# Editing a minibinder against an anti-sigma factor antagonist

The target is an anti-sigma factor antagonist from a Pseudonocardiales bacterium.

Target sequence: MTPPSRRRQSAPGCGHEVPLRALPSIVAGVNSAYPDIVGVQVAEHGPDTRVVTVTGEVDALTAHQLSTVLTAQLDVARLVVVSLDGVQFLASAGLRVLFEVNELAARHDRHLWLVCNSPAATRTLETAGLWEHFTFADTVPDALNNSS

Starting binder: SLRKRFRALFIAFLKAAARSDTASDEIFDRILEIRVEYQPAVDDAFDNGDEDEVEDLMEEVYDKLEDLKEEYF

Backbone model:
């Protein structure tokens, strides 16, 4: 009597694991260098405003970089505008960072605005049911004009 | 509205996880997984005007979130 085959591919006690989990870096590049798979750039817009532009992939491996930058900007600015337009992949770890930083901003009487025209990032935010929790603008210029 | 109450339930638990020093990244993911699991059924019940089904689904979700809270908090 053969066990059901339903769990053959993902059985945790099998001993040979899914090799795809061990190879995320192959998708990112072909050389031995470890290129940044997320970019986080900060621009100043007046004394109290920072614009943070995020590019690439925000996941469990990279979310800490985003968290560190956003937290630092909220420490020195009353408004932080985060553009997710360049985000190609947003996993739950990225959602957690955005949620936690948004709560931090609210506790310290600061403002976090998101700009998100990326279909991938939009899908993730909407599927998680977090879209209505954040403050959005259509573009960075719109965020800078409406928040003043 | 019942849809707004459903969303507020998840936000309340996510806020608790974000404020707790003992909560792990795992509980945030677990809360979101429960939301993703139940949202299609809740949306369908709401669109059909089936308030009894929406309330039944919310009770199931609340029980799962409370069990999770007891496990991690």
């Amino acid at each position: 009597m053969t066990p059901p085959s339903r769990r053959r591919q993902s059985a945790p006690g099998c001993g040979h694991e899914v090799p795809l989990r061990a190879l995320p870096s192959i998708v990112a590049g072909v050389n031995s260098a470890y290129p940044d798979i997320v970019g986080v750039q900060v621009a100043e817009h007046g004394p109290d405003t920072r614009v943070v532009t995020v590019t690439g992939e925000v996941d469990a491996l990279t979310a800490h970089q985003l968290s560190t930058v956003l937290t630092a900007q909220l420490d020195v600015a009353r408004l932080v505008v985060v553009s997710l337009d360049g985000v190609q992949f947003l996993a739950s770890a990225g959602l957690r960072v955005l949620f936690e930083v948004n709560e931090l901003a609210a506790r310290h009487d600061r403002h976090l605005w998101l700009v998100c025209n990326s279909p991938a990032a939009t899908r993730t935010l909407e599927t998680a049911g977090l879209w209505e929790h954040f403050t959005f603008a259509d573009t960075v210029p719109d965020a800078l004009n409406n928040s003043s | 509205s019942l849809r707004k109450r459903f969303r507020a339930l998840f936000i309340a638990f996510l806020k608790a996880a974000a404020r707790s020093d003992t909560a792990s990244d795992e509980i945030f993911d677990r809360i979101l997984e429960i939301r993703v699991e139940y949202q299609p059924a809740v949306d369908d019940a709401f669109d059909n005007g089936d308030e009894d089904e929406v309330e039944d689904l919310m009770e199931e979700v609340y029980d799962k979130l409370e069990d999770l809270k007891e496990e991690y908090f």

All structures and binding effects described here are predicted by computation, and none is measured.

## p.Ile11Glu + p.Lys15Asn + p.Asp29Leu

Q: What follows from editing both binder helices, 1 and 2, together?

A: Predicted affinity is lower. In the incumbent (the best design so far), binder Ile11 rests against target His133, Lys15 lies on target Phe99 and Glu103, and Asp29 hydrogen-bonds to target Ser92. The variant cannot be placed reliably, and no single edit can be blamed.

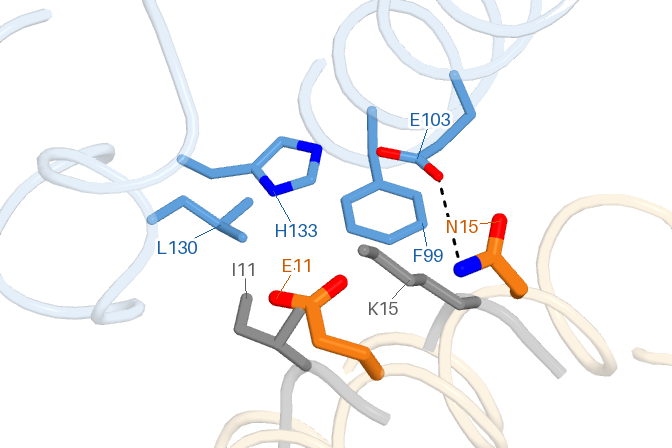
Binder edits p.Lys15Asn and p.Ile11Glu near target Phe99, Glu103 and His133, with old side chains gray, new ones orange and target residues blue. Throughout, dashed lines are the polar contacts of just the one model drawn; the discussion ignores those that don't recur across predictions.

## p.Ala18Phe + p.Asp25Ser + p.Leu32Ser

Q: How do an added ring and two serines fare?

A: They lower predicted affinity. Binder Ala18 originally meets target Phe99, Asp25 forms a salt bridge with target Arg96, and Leu32 touches target Leu95. The new binding mode is uncertain, but serine offers neither the charge nor the hydrophobic bulk it replaces.

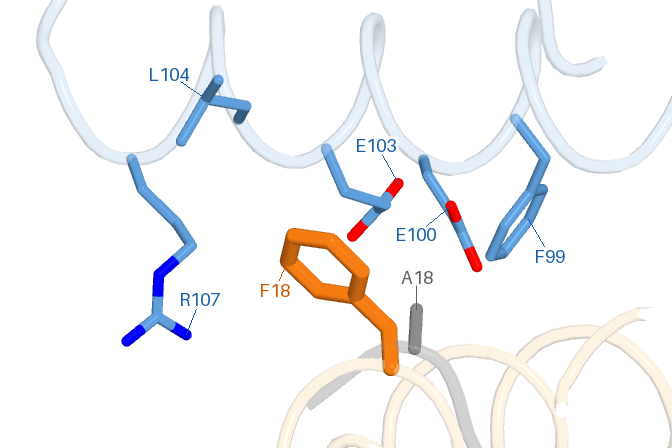
Binder p.Ala18Phe near target Phe99, Glu100 and Glu103.

## p.Ile11Gln + p.Val36Leu

Q: What comes of a polar residue in helix 1 and a longer one in helix 2?

A: Predicted affinity is much lower. Binder Ile11 covers target His133 in the incumbent, whereas Val36 only grazes target Thr127. That makes position 11 the likelier cause, though no dependable complex emerges.

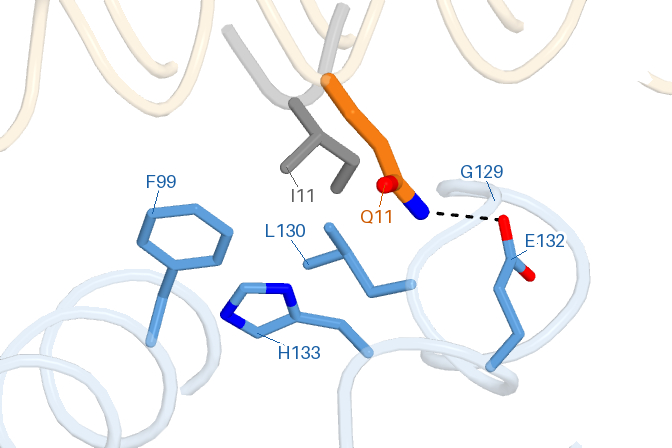
Binder p.Ile11Gln near target Phe99, Leu130 and His133.

## p.Arg7Ser + p.Leu32Asn + p.Val36Ile

Q: How does the binder respond to this trio?

A: Its predicted affinity is far lower, and its placement unclear. Binder Arg7 and Val36 merely brush target Glu132 and Thr127, respectively. Replacing Leu32, which lies against target Leu95, with a polar amide may matter more.

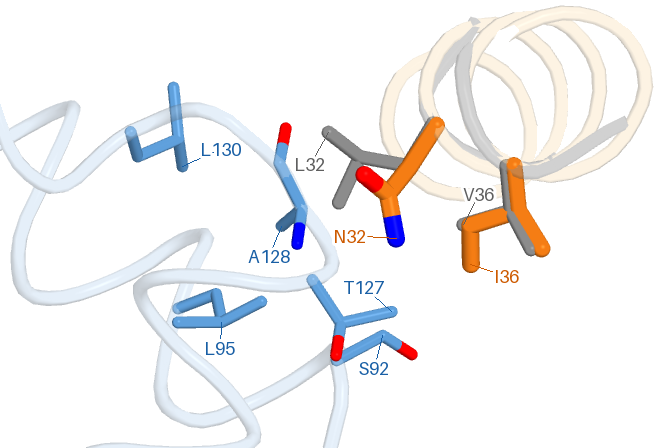
Binder p.Leu32Asn and p.Val36Ile overlaid on the incumbent's pose near target Leu95 and Thr127.

## p.Leu14His + p.Lys15Glu + p.Arg35Lys

Q: What happens with a histidine, a charge reversal and a swap of basic residues?

A: Much lower affinity is predicted, without a trustworthy pose. Binder Leu14 and Lys15 originally flank target Phe99, and Arg35 meets target Gly129. Histidine is more polar than leucine, and Glu15 might repel target Glu103.

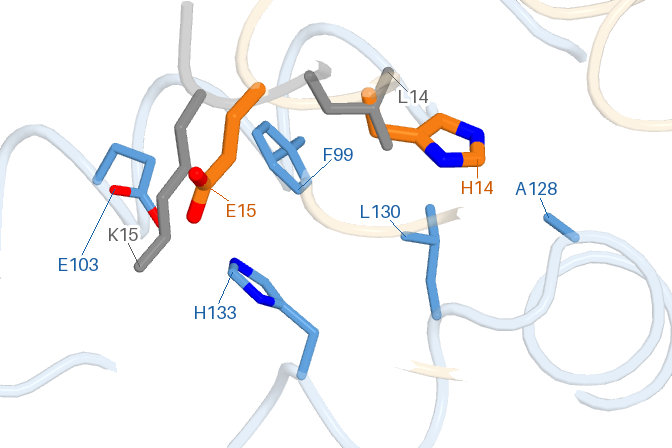
Binder p.Lys15Glu and p.Leu14His near target Phe99 and Glu103.

## p.Arg35His

Q: What does histidine do at this helix 2 position?

A: Predicted affinity is about the same. Binder Arg35 leans on target Gly129, while His35 touches target Ala128 and hydrogen-bonds to its backbone. The exchange appears even, so the incumbent stays.

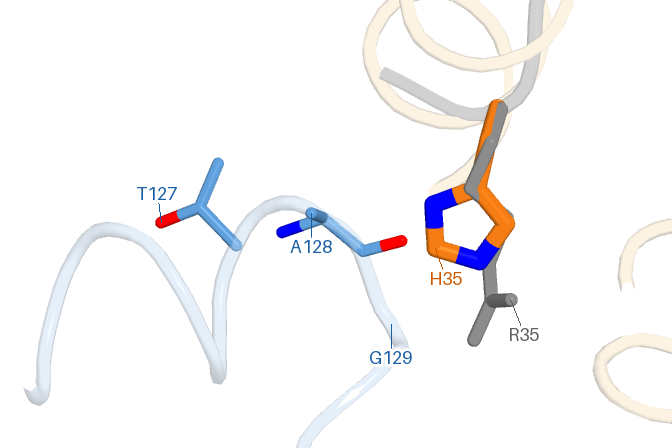
Binder p.Arg35His beside target Thr127, Ala128 and Gly129.

## p.Arg19Gln

Q: What is the effect of neutralizing this helix 1 residue?

A: There is little change in predicted affinity. Binder Arg19 sits near the similarly charged target Arg107, which Gln19 just skims. Any repulsion seems minor, and the edit is not kept.

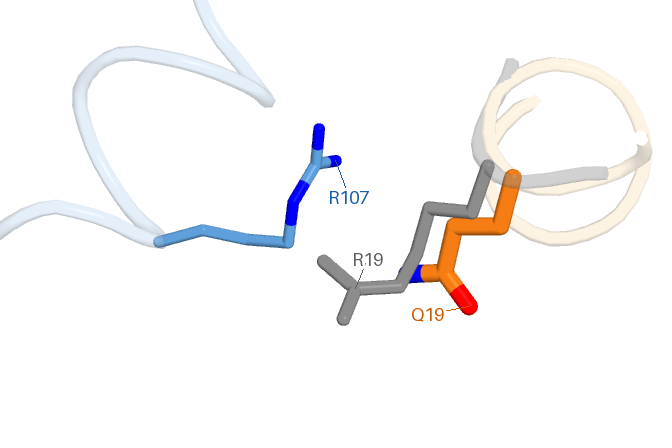
Binder p.Arg19Gln near target Arg107, with the old binder overlaid on the new pose.

## p.Lys15Arg + p.Phe28Asp + p.Val36Arg

Q: How do two arginines and an aspartate perform?

A: Predicted affinity is far lower, and the docking unresolved. Binder Phe28 originally nestles against target Leu95, Arg96 and Phe99, a largely nonpolar patch unlikely to suit aspartate. The arginines cannot be judged separately.

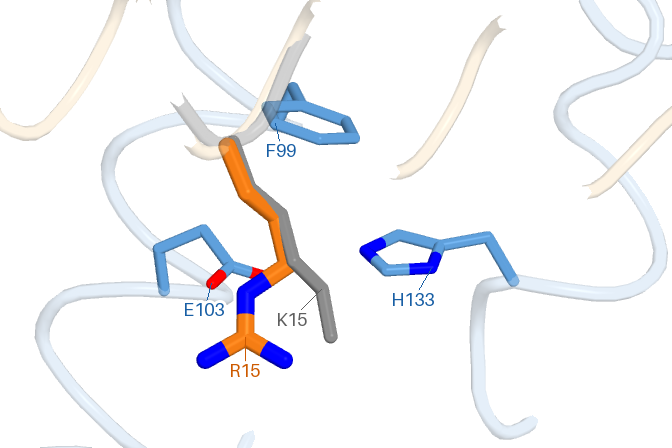
Binder p.Lys15Arg overlaid on the incumbent's pose near target Phe99 and Glu103.

## p.Phe28Ile + p.Arg35Asp

Q: What results from these helix 2 edits?

A: The pair gives much lower predicted affinity and no reliable complex. Isoleucine stays hydrophobic but may not cover target Leu95, Arg96 and Phe99 as the ring does. Shortening binder Arg35 and reversing its charge beside target Gly129 could also contribute.

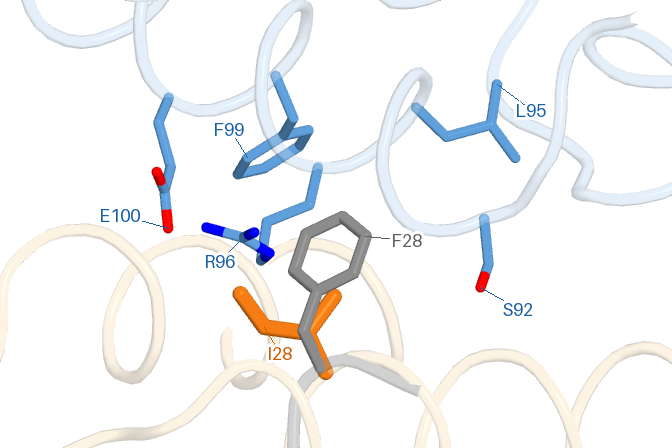
Binder p.Phe28Ile overlaid on the incumbent's pose near target Leu95, Arg96 and Phe99.

## p.Phe28Gln

Q: What does glutamine alone do here?

A: It makes predicted affinity far lower. With only this edit the pose becomes uncertain, suggesting that binder Phe28 anchors helix 2 against target Leu95, Arg96 and Phe99.

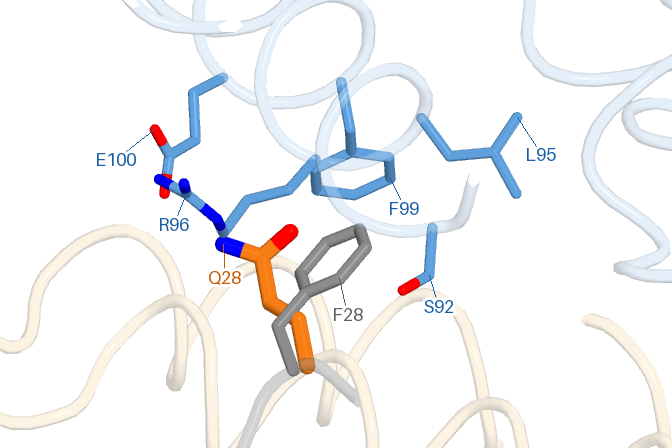
Binder p.Phe28Gln overlaid on the incumbent's pose near target Leu95, Arg96 and Phe99.

## p.Ile11Gln

Q: How does this edit fare without p.Val36Leu?

A: Predicted affinity is again much lower, with no convincing placement. This edit alone can account for the earlier pair's decline. The contact with target His133 probably needs a nonpolar binder residue.

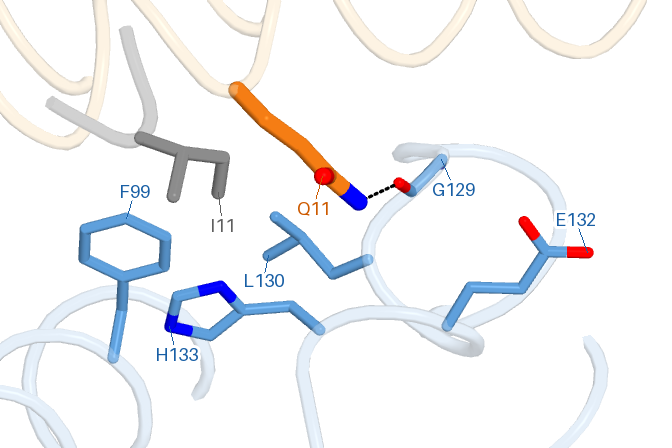
Binder p.Ile11Gln near target Phe99, Leu130 and His133.

## p.Lys15Ala + p.Phe28Gly

Q: What follows from shrinking a residue in each of these helices?

A: Far lower affinity is predicted, and the binder's position is in doubt. Binder Lys15 and Phe28 both contact target Phe99 in the incumbent. Trimming them probably uncovers that ring, and glycine may also loosen helix 2.

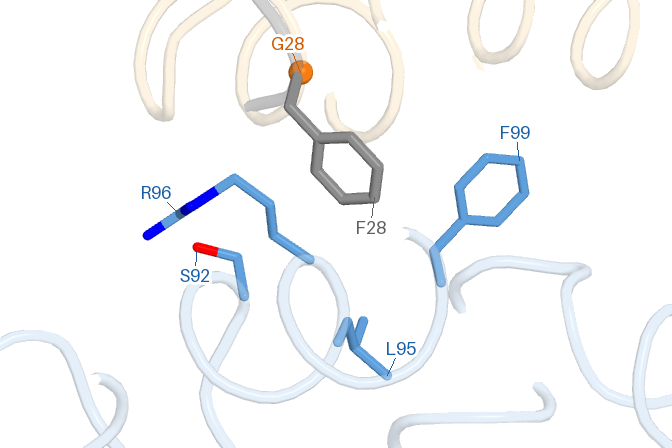
Binder p.Phe28Gly overlaid on the incumbent's pose near target Leu95, Arg96 and Phe99.

## p.Leu14Phe + p.Val36Ser

Q: What about enlarging one hydrophobic residue and making another polar?

A: Predicted affinity is higher, and this variant becomes the incumbent. Binder Phe14 keeps leucine's contact with target Phe99 and also reaches target Leu130, while Ser36 makes no lasting contact. Elsewhere, binder Ala18 gains target Glu100, Leu32 gains target Ala128, and Arg35 hydrogen-bonds to the target Thr127 backbone. Broader hydrophobic coverage plausibly helps, though neither edit is isolated.

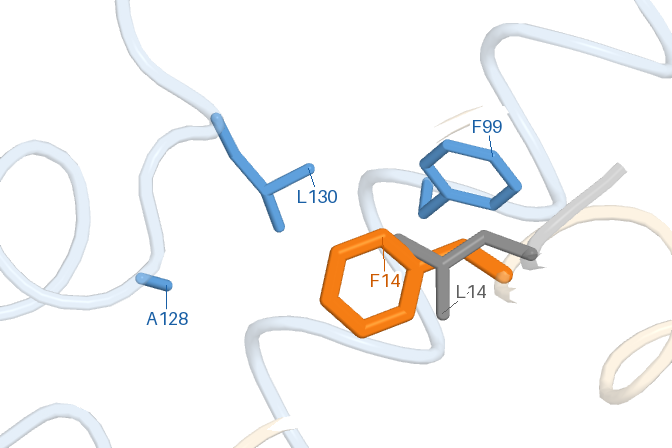
Binder p.Leu14Phe near target Phe99, Ala128 and Leu130.

## p.Asp25Gln

Q: What happens when an amide replaces this helix 2 acid?

A: Higher affinity is predicted, so the edit is carried forward. Binder Asp25's salt bridge with target Arg96 gives way to hydrogen bonds with target Ser92 and Arg96, plus packing against Ala93 and Arg96. Glutamine's reach apparently outweighs the lost charge pairing.

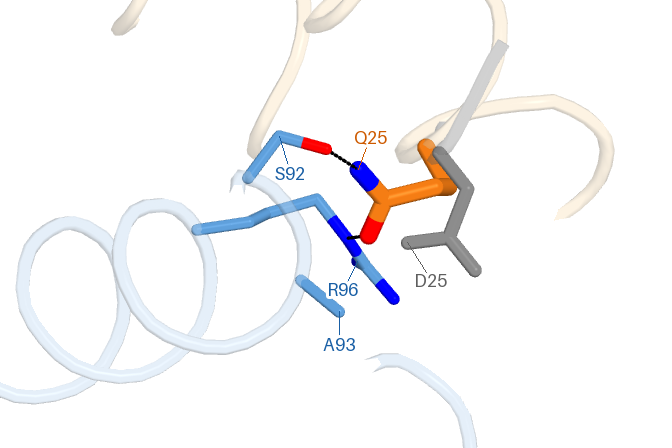
Binder p.Asp25Gln beside target Ser92, Ala93 and Arg96.

## p.Lys15His + p.Gln25Asp + p.Leu32Thr

Q: How does aspartate's return fare alongside two other edits?

A: Predicted affinity is far lower. Binder Asp25 regains the salt bridge to target Arg96 but loses glutamine's hydrogen bonds. His15 still meets target Phe99 and Glu103, and Thr32 touches target Thr127 as well as Ala128. Binder Phe14 gains target Ala128, but Arg35 loses a hydrogen bond to that residue's backbone and Ala18 leaves target Glu100. The reversion probably contributes, though the contacts do not fully explain so large a drop.

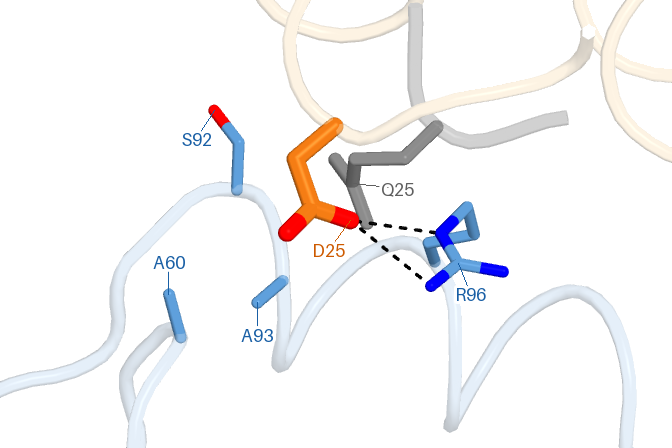
Binder p.Gln25Asp beside target Ser92, Ala93 and Arg96.

## p.Lys15Arg + p.Ala18Leu + p.Ser24Gly

Q: What do two larger side chains and a glycine bring?

A: They bring higher predicted affinity, and all three are kept. Binder Arg15 retains lysine's contacts and adds a salt bridge with target Glu103. Leu18 spans target Phe99, Glu100 and Glu103, where alanine meets only Glu100. Position 24 remains marginal, near target Arg96. Binder Ile11 gains target Phe99, while Gln25 loses its hydrogen bond to Arg96. Fuller packing and charge pairing may both help, but their shares are unknown.

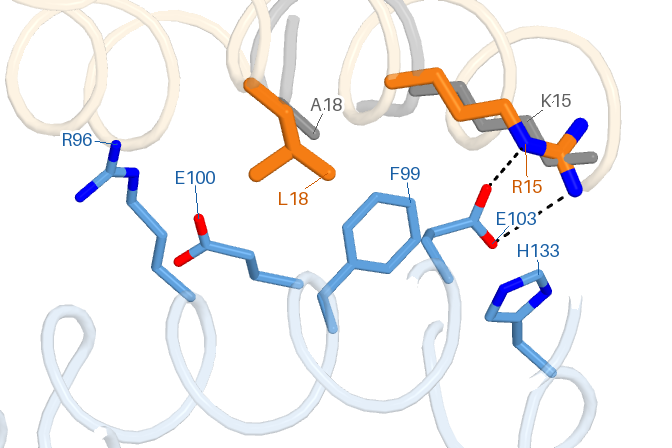
Binder p.Lys15Arg and p.Ala18Leu near target Phe99, Glu100 and Glu103.

## p.Arg19Gln + p.Glu33Asp

Q: How does the new incumbent respond to this pair?

A: Predicted affinity is essentially unchanged, and neither edit is kept. Neither binder position touches the target consistently, before or after.

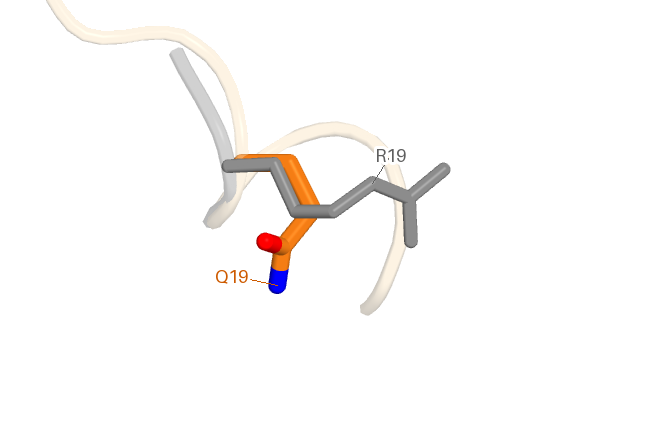
Binder p.Arg19Gln, with no target residue close enough to draw.

## p.Glu33Asp

Q: What does shortening this helix 2 acid do by itself?

A: It leaves predicted affinity about level, so the incumbent stands. Neither glutamate nor aspartate at binder position 33 engages the target steadily.

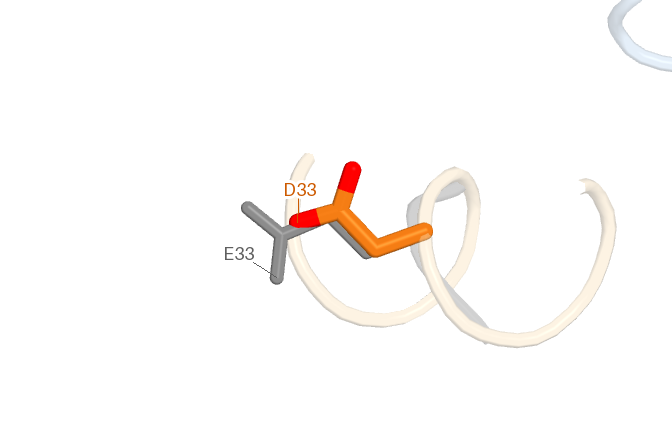
Binder p.Glu33Asp, with no target residue close enough to draw.

## The final design

The best design carries p.Leu14Phe + p.Lys15Arg + p.Ala18Leu + p.Ser24Gly + p.Asp25Gln + p.Val36Ser. Its interface is modelled with confidence, and its predicted affinity is far higher than the starting binder's.

Final sequence: SLRKRFRALFIAFFRAALRSDTAGQEIFDRILEIRSEYQPAVDDAFDNGDEDEVEDLMEEVYDKLEDLKEEYF

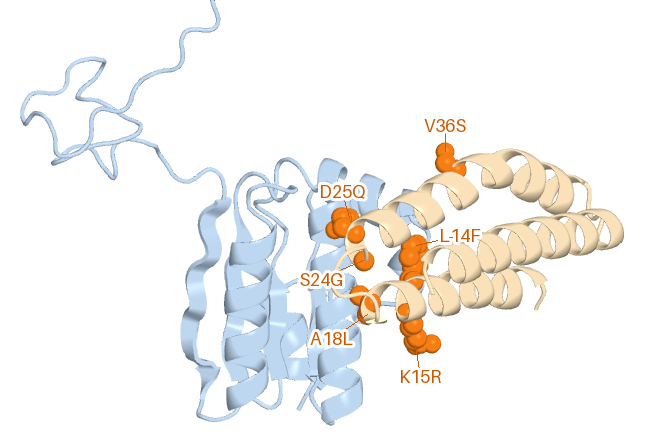
The final complex, with the target pale blue, the binder pale orange and side chains that differ from the start as orange spheres.

## What this target wants

The predictions favor nonpolar coverage around target Phe99. Binder Phe28 and Ile11 have the clearest support, since glutamine alone at either position sharply lowers predicted affinity. Phe14 and Leu18 extend that coverage, and Leu32 meets target Ala128, though these positions are tested only in combinations.

Around this core, the predictions favor binder Gln25 reaching target Ser92 and Ala93, and probably Arg15 pairing with target Glu103. Binder Asp29 retains its hydrogen bond to target Ser92. At binder position 35, arginine or histidine can hydrogen-bond to the backbone at target Ala128, although histidine is tested only on the starting design.

They argue against polar replacements at binder positions 11 and 28 and, less firmly, at 14 and 32. The edits tried at positions 19 and 33 make little predicted difference.